The target is a DUF4265 domain-containing protein from Mycobacteriaceae.

Target sequence: MAFNLPLEDDDPEHPWPPYAVETMWVEALGENRYRVENIPFFVKPLAVNDVVRGHPSGSNSAVVWFSDRLEWSGRSTVRVIFFSHADQILDALVEMGCSYERLRQIVAVDIPSGAVVDQVHAFLSDKQASGDLDLEEACLPDRFLR

Starting minibinder: MRVALKIRDRNDAAQMMQIAMDKGIIAIERYTPSPEKLFTLFVDFPDSMSLEEINDVLAEFSSNYKILEMEVLPN

A model of the two together, with the target as the first chain:
């Protein structure tokens, strides 16, 4: 499934996101519904196991384009750019029950639903304050949106 | 074409990821908590790359790194 990534403004020398399109693995559920199977790197808000609507493009294309999210799985997604101590911090995240996917220095983190989200968020916020990483809060429970 | 490599050593996964990226090939390291403590490196070969070129990259990986499993995933 393909997602258009609108350019977030203001630095043509360092565009973000660095790609115009993100492709993800999905399970077809029928009726143009799909379940997200990998951890999103750039698209937000989106989490593992979310149910999304897609539109197949053309009669001869295998590309399915994202339309909208139908159901949030309750899982959370954060993204991290590491400057130092990446392996140590990732080991701690795994110990707390997170999964991750790493593409160079960019890491997408999948956090189980429930109270562990607060522990993980506090841990990563502390590491950001120490200068070890930059944190992006891609998909979190509403209690974090203030 | 996506190929999944099972690797025990994170340093080996990081080196293969760097080699792939230097060749313009997307590679993603995944870790999920498990008793085996194994890493999965997904290597996403572009459609423009020939099977010969793909096999040369995979042979380089197999020759220089300990790969416990290799699986070609359907598109």
């Amino acid at each position: 499934m393909a997602f258009n990534l609108p350019l977030e403004d203001d630095d043509p020398e360092h565009p973000w996101p660095p790609y115009a399109v993100e492709t993800m693995w999905v399970e077809a559920l029928g009726e143009n519904r799909y379940r997200v199977e990998n951890i999103p790197f750039f698209v937000k808000p989106l989490a593992v196991n979310d149910v999304v609507r897609g539109h197949p493009s053309g009669s001869n294309s295998a590309v399915v384009w994202f339309s909208d999210r139908l159901e949030w799985s309750g899982r959370s997604t954060v993204r991290v750019i590491f400057f130092s101590h990446a392996d140590q911090i990732l080991d701690a995240l795994v110990e707390m029950g997170c999964s991750y996917e790493r593409l160079r220095q960019i890491v997408a983190v999948d956090i189980p639903s429930g109270a562990v989200v607060d522990q993980v968020h506090a841990f990563l916020s502390d590491k950001q304050a120490s200068g070890d990483l930059d944190l992006e809060e891609a998909c979190l429970p509403d209690r974090f949106l203030r | 074409m996506r190929v999944a490599l099972k690797i025990r050593d994170r340093n080996d996964a990081a080196q293969m990821m760097q080699i792939a990226m230097d060749k313009g090939i997307i590679a993603i390291e995944r870790y999920t908590p498990s008793p085996e403590k194994l890493f999965t490196l997904f290597v996403d070969f572009p459609d423009s790359m020939s099977l010969e070129e793909i096999n040369d990259v995979l042979a380089e990986f197999s020759s220089n790194y300990k790969i416990l499993e290799m699986e070609v995933l359907p598109n």

Every structure and binding outcome here is a prediction from modeled complexes, and none is measured.

Problem: Binder loop residue Thr32 rests against target Ser99. What does p.Thr32Asn do?

Solution: The mutant ranks worse, so the starting design remains the reference, the best so far. No reliable binding pose emerges to explain why.

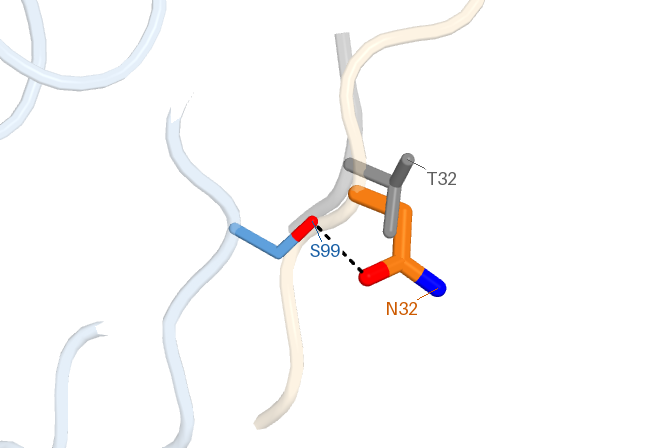
The p.Thr32Asn mutation near target Ser99, with the old side chain gray, the new one orange and the target blue. Here and below, any dashes link polar atoms that lie close in one sampled model; a bond that most other predictions lack is treated as absent in the text.

Problem: In binder helix 1, Gln18 makes no steady contact and Met21 meets target Arg104. Binder loop residue Pro33 lies against target Gly97, Cys98 and Ser99. How does p.Gln18Tyr + p.Met21Gln + p.Pro33Tyr fare?

Solution: It ranks worse, and its placement is uncertain. Losing proline's rigidity may contribute, but no mutation is isolated.

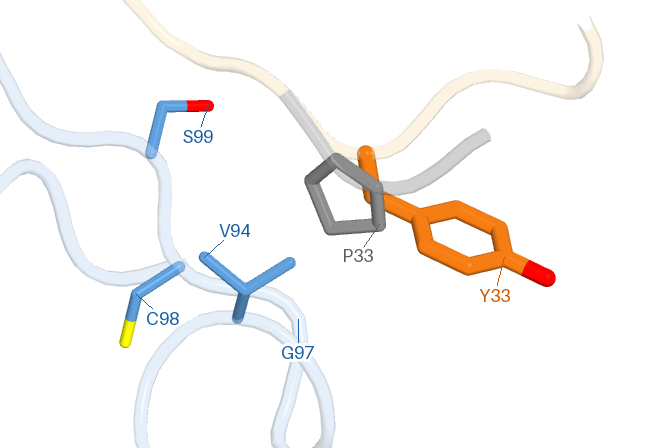
The p.Pro33Tyr mutation with target Val94, Gly97, Cys98 and Ser99.

Problem: Arg10, in binder helix 1, forms salt bridges with target Asp87 and Asp91, hydrogen-bonds to Tyr100 and the Asp87 backbone, and sits near like-charged Arg102. Binder Met17, in the same helix, grazes target Arg102 and Arg104, while Ile28 in binder strand 2 contacts target Glu101 and Leu103. What follows from p.Arg10Tyr + p.Met17Trp + p.Ile28Trp?

Solution: The mutant ranks far worse, with no dependable pose. Lost charge pairing and added bulk are both plausible causes.

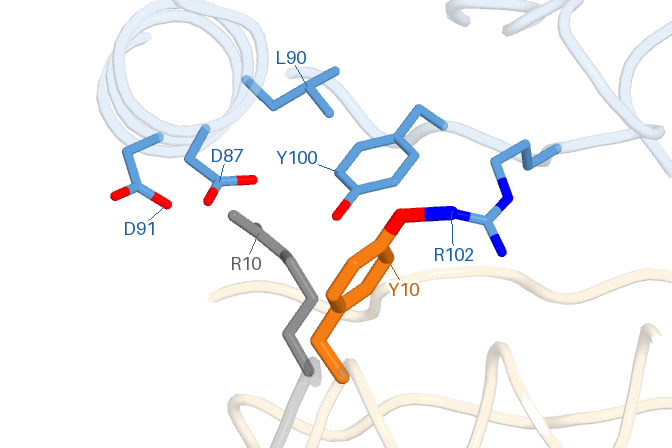
The p.Arg10Tyr mutation with target Asp87, Asp91, Tyr100 and Arg102.

Problem: What if p.Ile28Leu alone reshapes the side chain lying against target Glu101 and Leu103?

Solution: It ranks about the same and is not kept. Leucine contacts target Phe41 and Glu101, and binder Lys37 gains a salt bridge to target Glu95. One hydrophobic contact apparently replaces another.

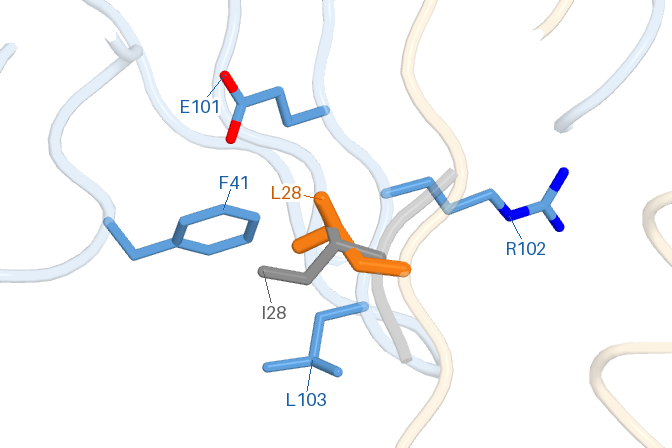
The p.Ile28Leu mutation with target Phe41, Glu101 and Leu103.

Problem: How does p.Arg10Phe do, placing an aromatic ring where arginine pairs with target Asp87 and Asp91?

Solution: This single mutation ranks far worse and leaves the pose unresolved. Phenylalanine's ring offers neither charge nor hydrogen bonds, which this acidic patch probably needs.

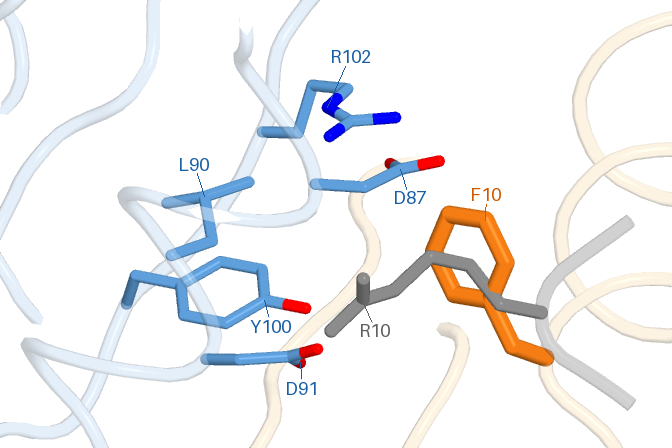
The p.Arg10Phe mutation with target Asp87, Asp91 and Tyr100.

Problem: Arg30, in binder strand 2, lies against target Glu101 and pairs with its charge. What happens when it changes along with the residues facing the target's aspartates and Ser99, in p.Arg10Pro + p.Arg30Pro + p.Thr32Val?

Solution: The combination ranks far worse and cannot be placed reliably. The prolines remove positive charges and may also distort the helix and strand.

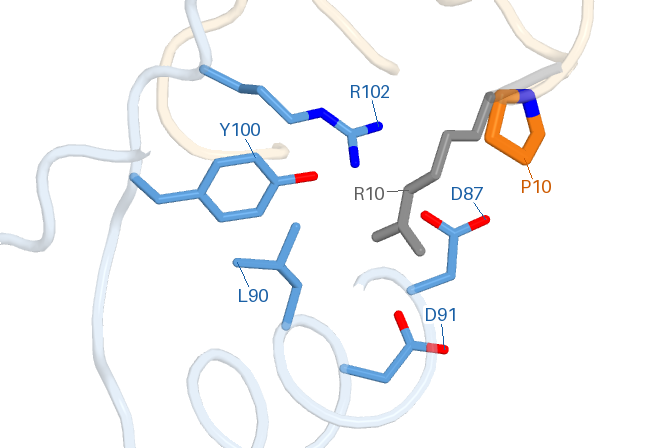
The p.Arg10Pro mutation, overlaid on the reference pose, with target Asp87, Asp91 and Tyr100.

Problem: Binder Met21 leans on target Arg104. What comes of p.Met21Asp?

Solution: The mutant ranks better and becomes the reference. Aspartate forms a salt bridge with that arginine, suggesting that an opposite charge suits it better than a nonpolar neighbor.

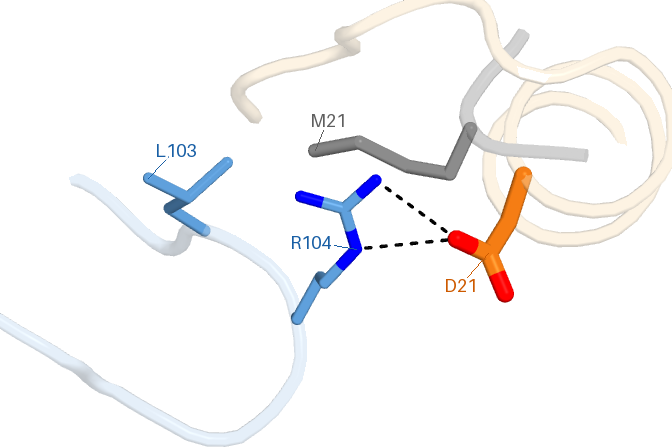
The p.Met21Asp mutation with target Leu103 and Arg104.

Problem: Tyr31, in binder strand 2, contacts target Val94 and Tyr100 and shares a backbone hydrogen bond with the latter. Where does p.Tyr31Lys land?

Solution: It ranks far better and is carried forward. Lysine preserves those contacts, while binder Glu29, Thr32 and Pro33 gain packing against target Arg102, Ser99 and Val94, respectively. Binder Arg10 loses its bond to the target Asp87 backbone, and binder Met17 its packing against target Arg102. A positive charge near target Asp91 may help, although a salt bridge appears there only in later models.

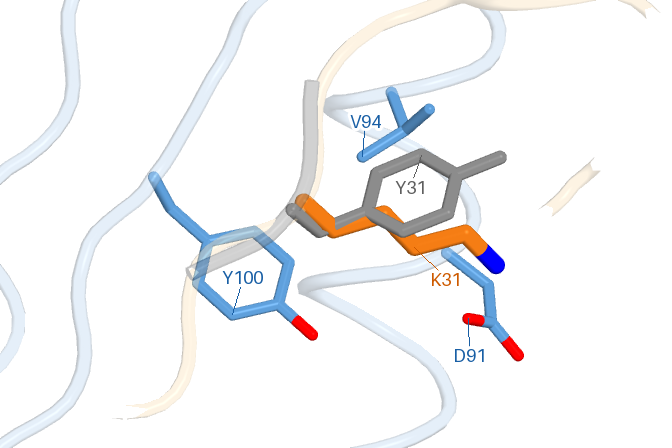
The p.Tyr31Lys mutation with target Asp91, Val94 and Tyr100.

Problem: Ala27, in binder strand 2, only brushes target Arg102 and Leu103. What does p.Ala27Ser change?

Solution: The ranking hardly moves, and the reference stands. Serine makes the same faint contacts, its hydroxyl apparently finding no partner.

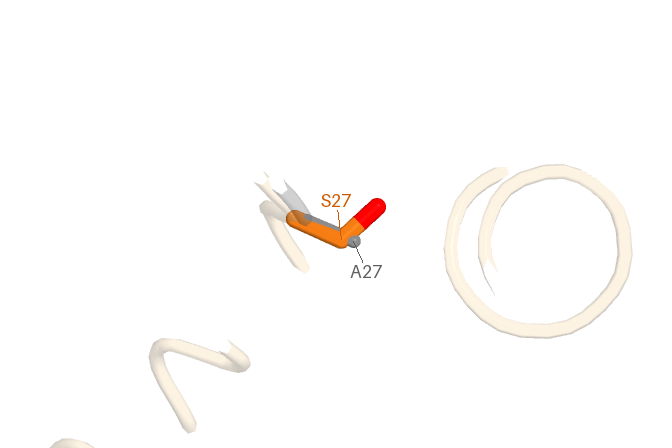
The p.Ala27Ser mutation, with no target residue close enough to draw.

Problem: Glu29, in binder strand 2, contacts target Tyr100 and Arg102, hydrogen-bonding to the first and joining the second through a salt bridge and a backbone hydrogen bond. Binder Arg10 still pairs with the target aspartates, and binder loop residue Leu73 has no steady partner. What about p.Arg10Phe + p.Glu29Lys + p.Leu73Gly?

Solution: This mutant ranks far worse. Binder Phe10 has no stable contact, Lys29 retains only the backbone bond, and Lys31 leaves target Val94. Binder Gly73 grazes target Trp25, and binder Arg2, Ala4 and Arg30 gain contacts with target Asn38, Trp25 and Glu37, respectively. These seemingly cannot offset the lost salt bridges.

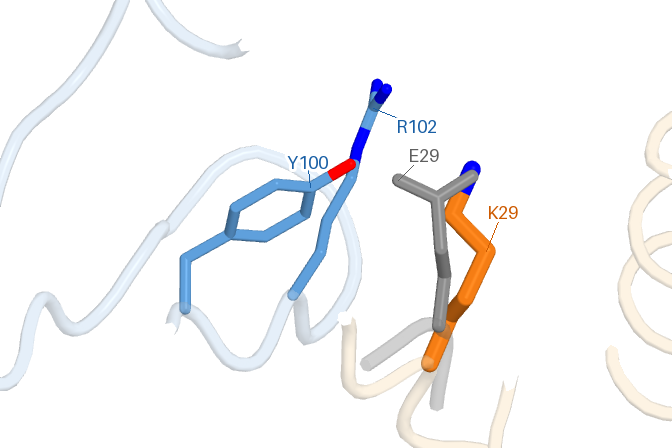
The p.Glu29Lys mutation with target Tyr100 and Arg102.

Problem: Binder Asp21 and Glu29 pair with target Arg104 and Arg102, while binder Leu73 lacks a partner. How does p.Asp21Ala + p.Glu29Lys + p.Leu73Phe compare?

Solution: It ranks far worse. Binder Phe73 settles against target Trp25, but binder Ala21 loses contact, Lys29 keeps only its backbone bond, and Arg10 loses its hydrogen bond to target Tyr100. Removing the acids that face the target arginines is the likely cost.

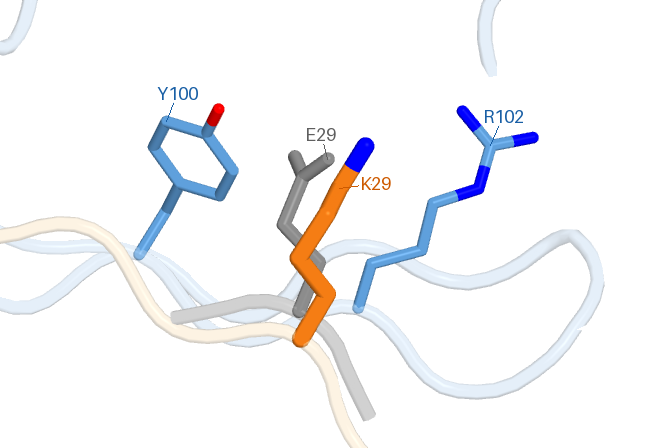
The p.Glu29Lys mutation beside target Tyr100 and Arg102.

Problem: Binder Ala14 in helix 1 and Val72 in strand 4 make no steady contact, and Thr32 touches target Ser99. What results from p.Ala14His + p.Thr32Glu + p.Val72Ile?

Solution: The mutant ranks better, so all three mutations enter the reference. Histidine skims target Asp87 and Arg102, glutamate skims target Val94, Cys98 and Ser99, and isoleucine has no steady partner. Such light contacts neither explain the gain nor single out a mutation.

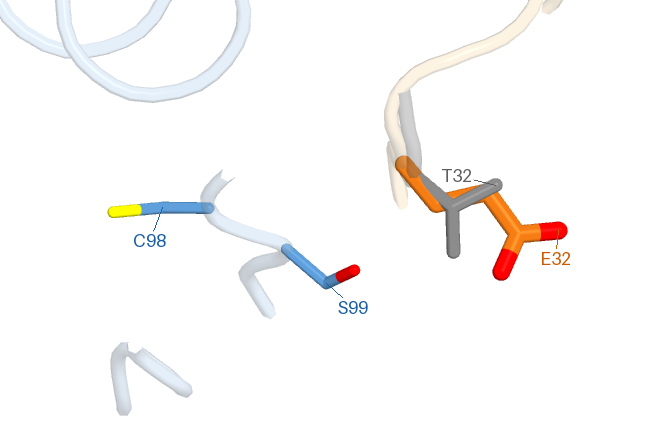
The p.Thr32Glu mutation with target Cys98 and Ser99.

Problem: Phe39, in binder strand 3, just reaches target Tyr100. What is the effect of p.Phe39Arg?

Solution: It ranks about level and is not adopted. Arginine stays equally peripheral. Binder Met17 gains packing against target Arg102 while binder Arg10 and Glu29 lose hydrogen bonds to target Tyr100, changes that may offset each other.

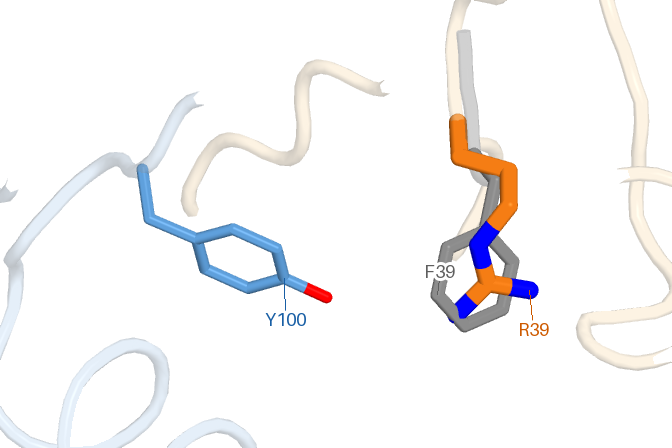
The p.Phe39Arg mutation with target Tyr100.

Problem: Binder Glu32 lightly touches target Val94, Cys98 and Ser99. What does reversing its charge with p.Glu32Lys do?

Solution: The reversal ranks worse, so glutamate stays. Lysine still grazes target Val94 and Ser99. Binder His14 gains a hydrogen bond to target Arg102, but binder Pro33 loses its packing against target Val94, hinting at a less well seated loop.

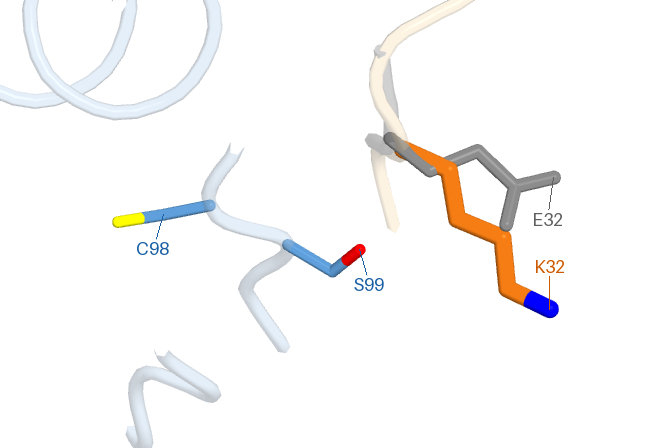
The p.Glu32Lys mutation with target Cys98 and Ser99.

Problem: Along binder strand 2, Ile28 now contacts target Phe41, Glu101 and Leu103, Glu29 engages target Tyr100 and Arg102, and Arg30 pairs with target Glu101. How does p.Ile28Pro + p.Glu29Asp + p.Arg30Lys fare?

Solution: Although the charges are preserved, it ranks far worse, with no trustworthy pose. Proline may disrupt the strand, and the shorter charged side chains may miss their partners.

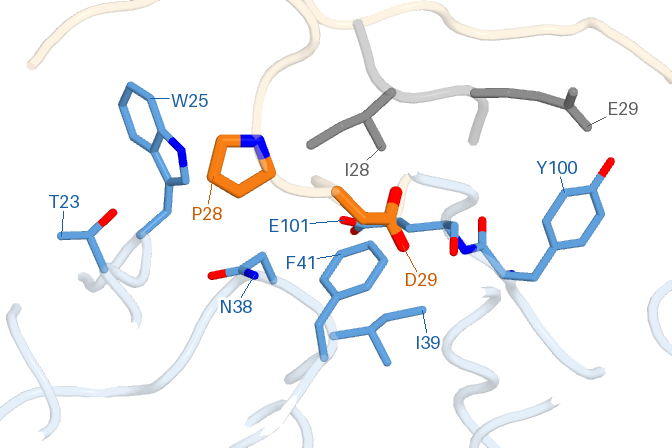
The p.Ile28Pro + p.Glu29Asp mutations, overlaid on the reference pose, with target residues including Phe41, Tyr100 and Glu101.

Problem: Binder Met17 brushes target Arg102, Ile19 in binder helix 1 has no steady contact, and binder Ala27 grazes target Arg102 and Leu103. What follows from p.Met17Lys + p.Ile19Val + p.Ala27Pro?

Solution: The mutant ranks worse. Valine and proline leave their own contacts unchanged, but lysine brings a like charge near target Arg102. Binder Arg10 loses its hydrogen bond to target Tyr100, and binder Glu29 and Pro33 lose packing against target Arg102 and Val94. Repulsion or a strained strand could be responsible.

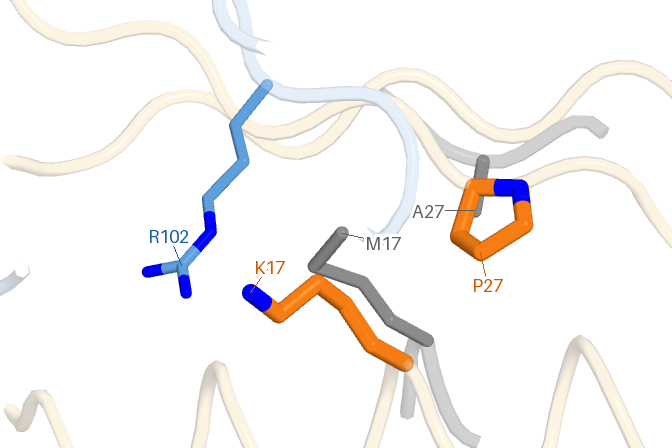
The p.Met17Lys + p.Ala27Pro mutations with target Arg102.

Problem: Arg2, in binder strand 1, lies against target Trp25. Where does p.Arg2Phe rank?

Solution: About the same, leaving the reference unchanged. Phenylalanine contacts the same tryptophan, so packing seems to matter more here than charge.

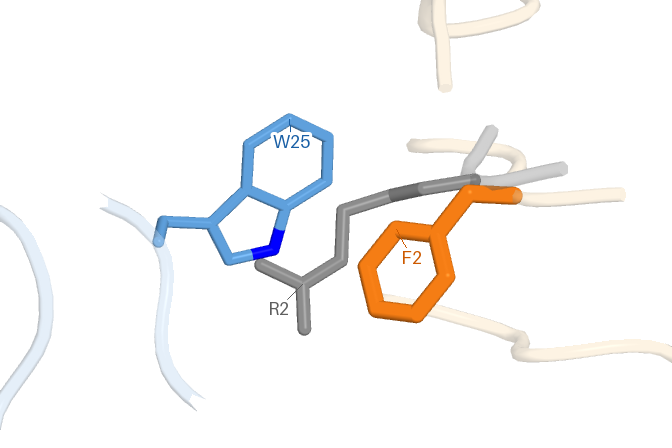
The p.Arg2Phe mutation with target Trp25.

Problem: Binder loop residue Lys37 forms a salt bridge with target Glu95. What happens with p.Lys37Asp?

Solution: The ranking is essentially unchanged, and lysine stays. Aspartate makes no steady contact, and binder Lys31 also loses a salt bridge to target Asp91. Both pairings may therefore contribute little, leaving the earlier gain at position 31 partly unexplained.

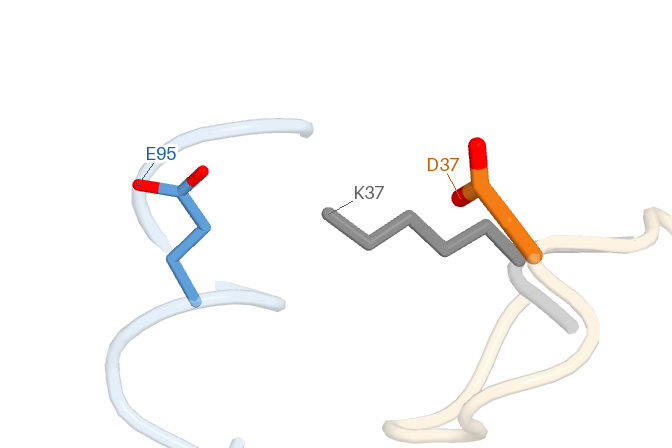
The p.Lys37Asp mutation with target Glu95.

Problem: Binder Ile28 sits among target Phe41, Glu101 and Leu103. How does an unbranched side chain do there, in p.Ile28Met?

Solution: Methionine ranks worse. It keeps target Phe41 and Glu101 but misses Leu103. Binder His14 gains a hydrogen bond to target Arg102, while binder Pro33 leaves target Val94. Since leucine also misses target Leu103 without penalty in an earlier background, methionine's flexibility or the loop change is a likelier cause.

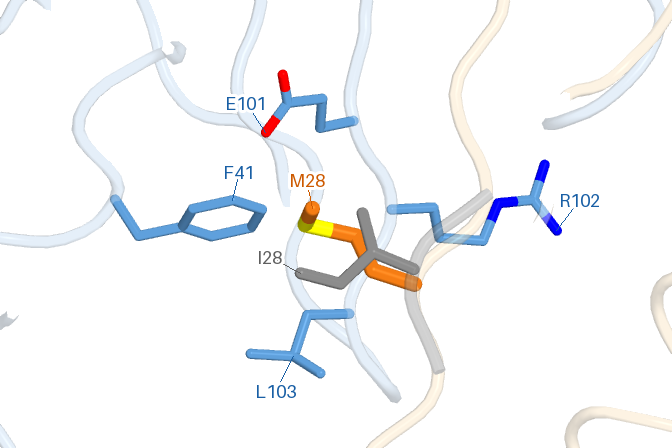
The p.Ile28Met mutation with target Phe41, Glu101 and Leu103.

The best design overall carries p.Ala14His + p.Met21Asp + p.Tyr31Lys + p.Thr32Glu + p.Val72Ile. It ranks far better than the start, and its interface is predicted with confidence.

Final sequence: MRVALKIRDRNDAHQMMQIADDKGIIAIERKEPSPEKLFTLFVDFPDSMSLEEINDVLAEFSSNYKILEMEILPN

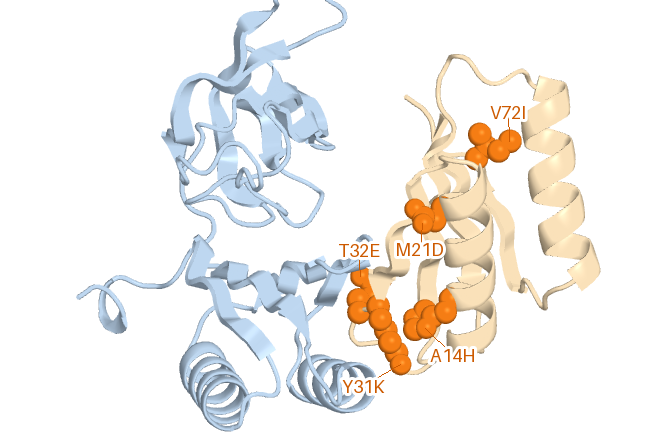
The final complex, with the target pale blue, the binder pale orange and the side chains that differ from the start as orange spheres.

The predictions favor a binder whose strand pairs, through the backbone at positions 29 and 31, with target Arg102 and Tyr100. Matched charges surround it: binder Arg10 faces target Asp87 and Asp91, binder Asp21 faces target Arg104, and binder Arg30 faces target Glu101. Lysine is strongly preferred to tyrosine at 31. Glutamate appears suitable at 29, although positions 29 and 30 are never changed alone.

The models also favor a branched hydrophobic residue at binder position 28 near target Phe41, glutamate over lysine at 32, and binder Pro33 seated against target Val94. Binder positions 2, 37 and 39 look tolerant. They disfavor an aromatic residue at 10 and, judging only from combined mutations, new positive charges near target Arg102 and prolines within the pairing strand.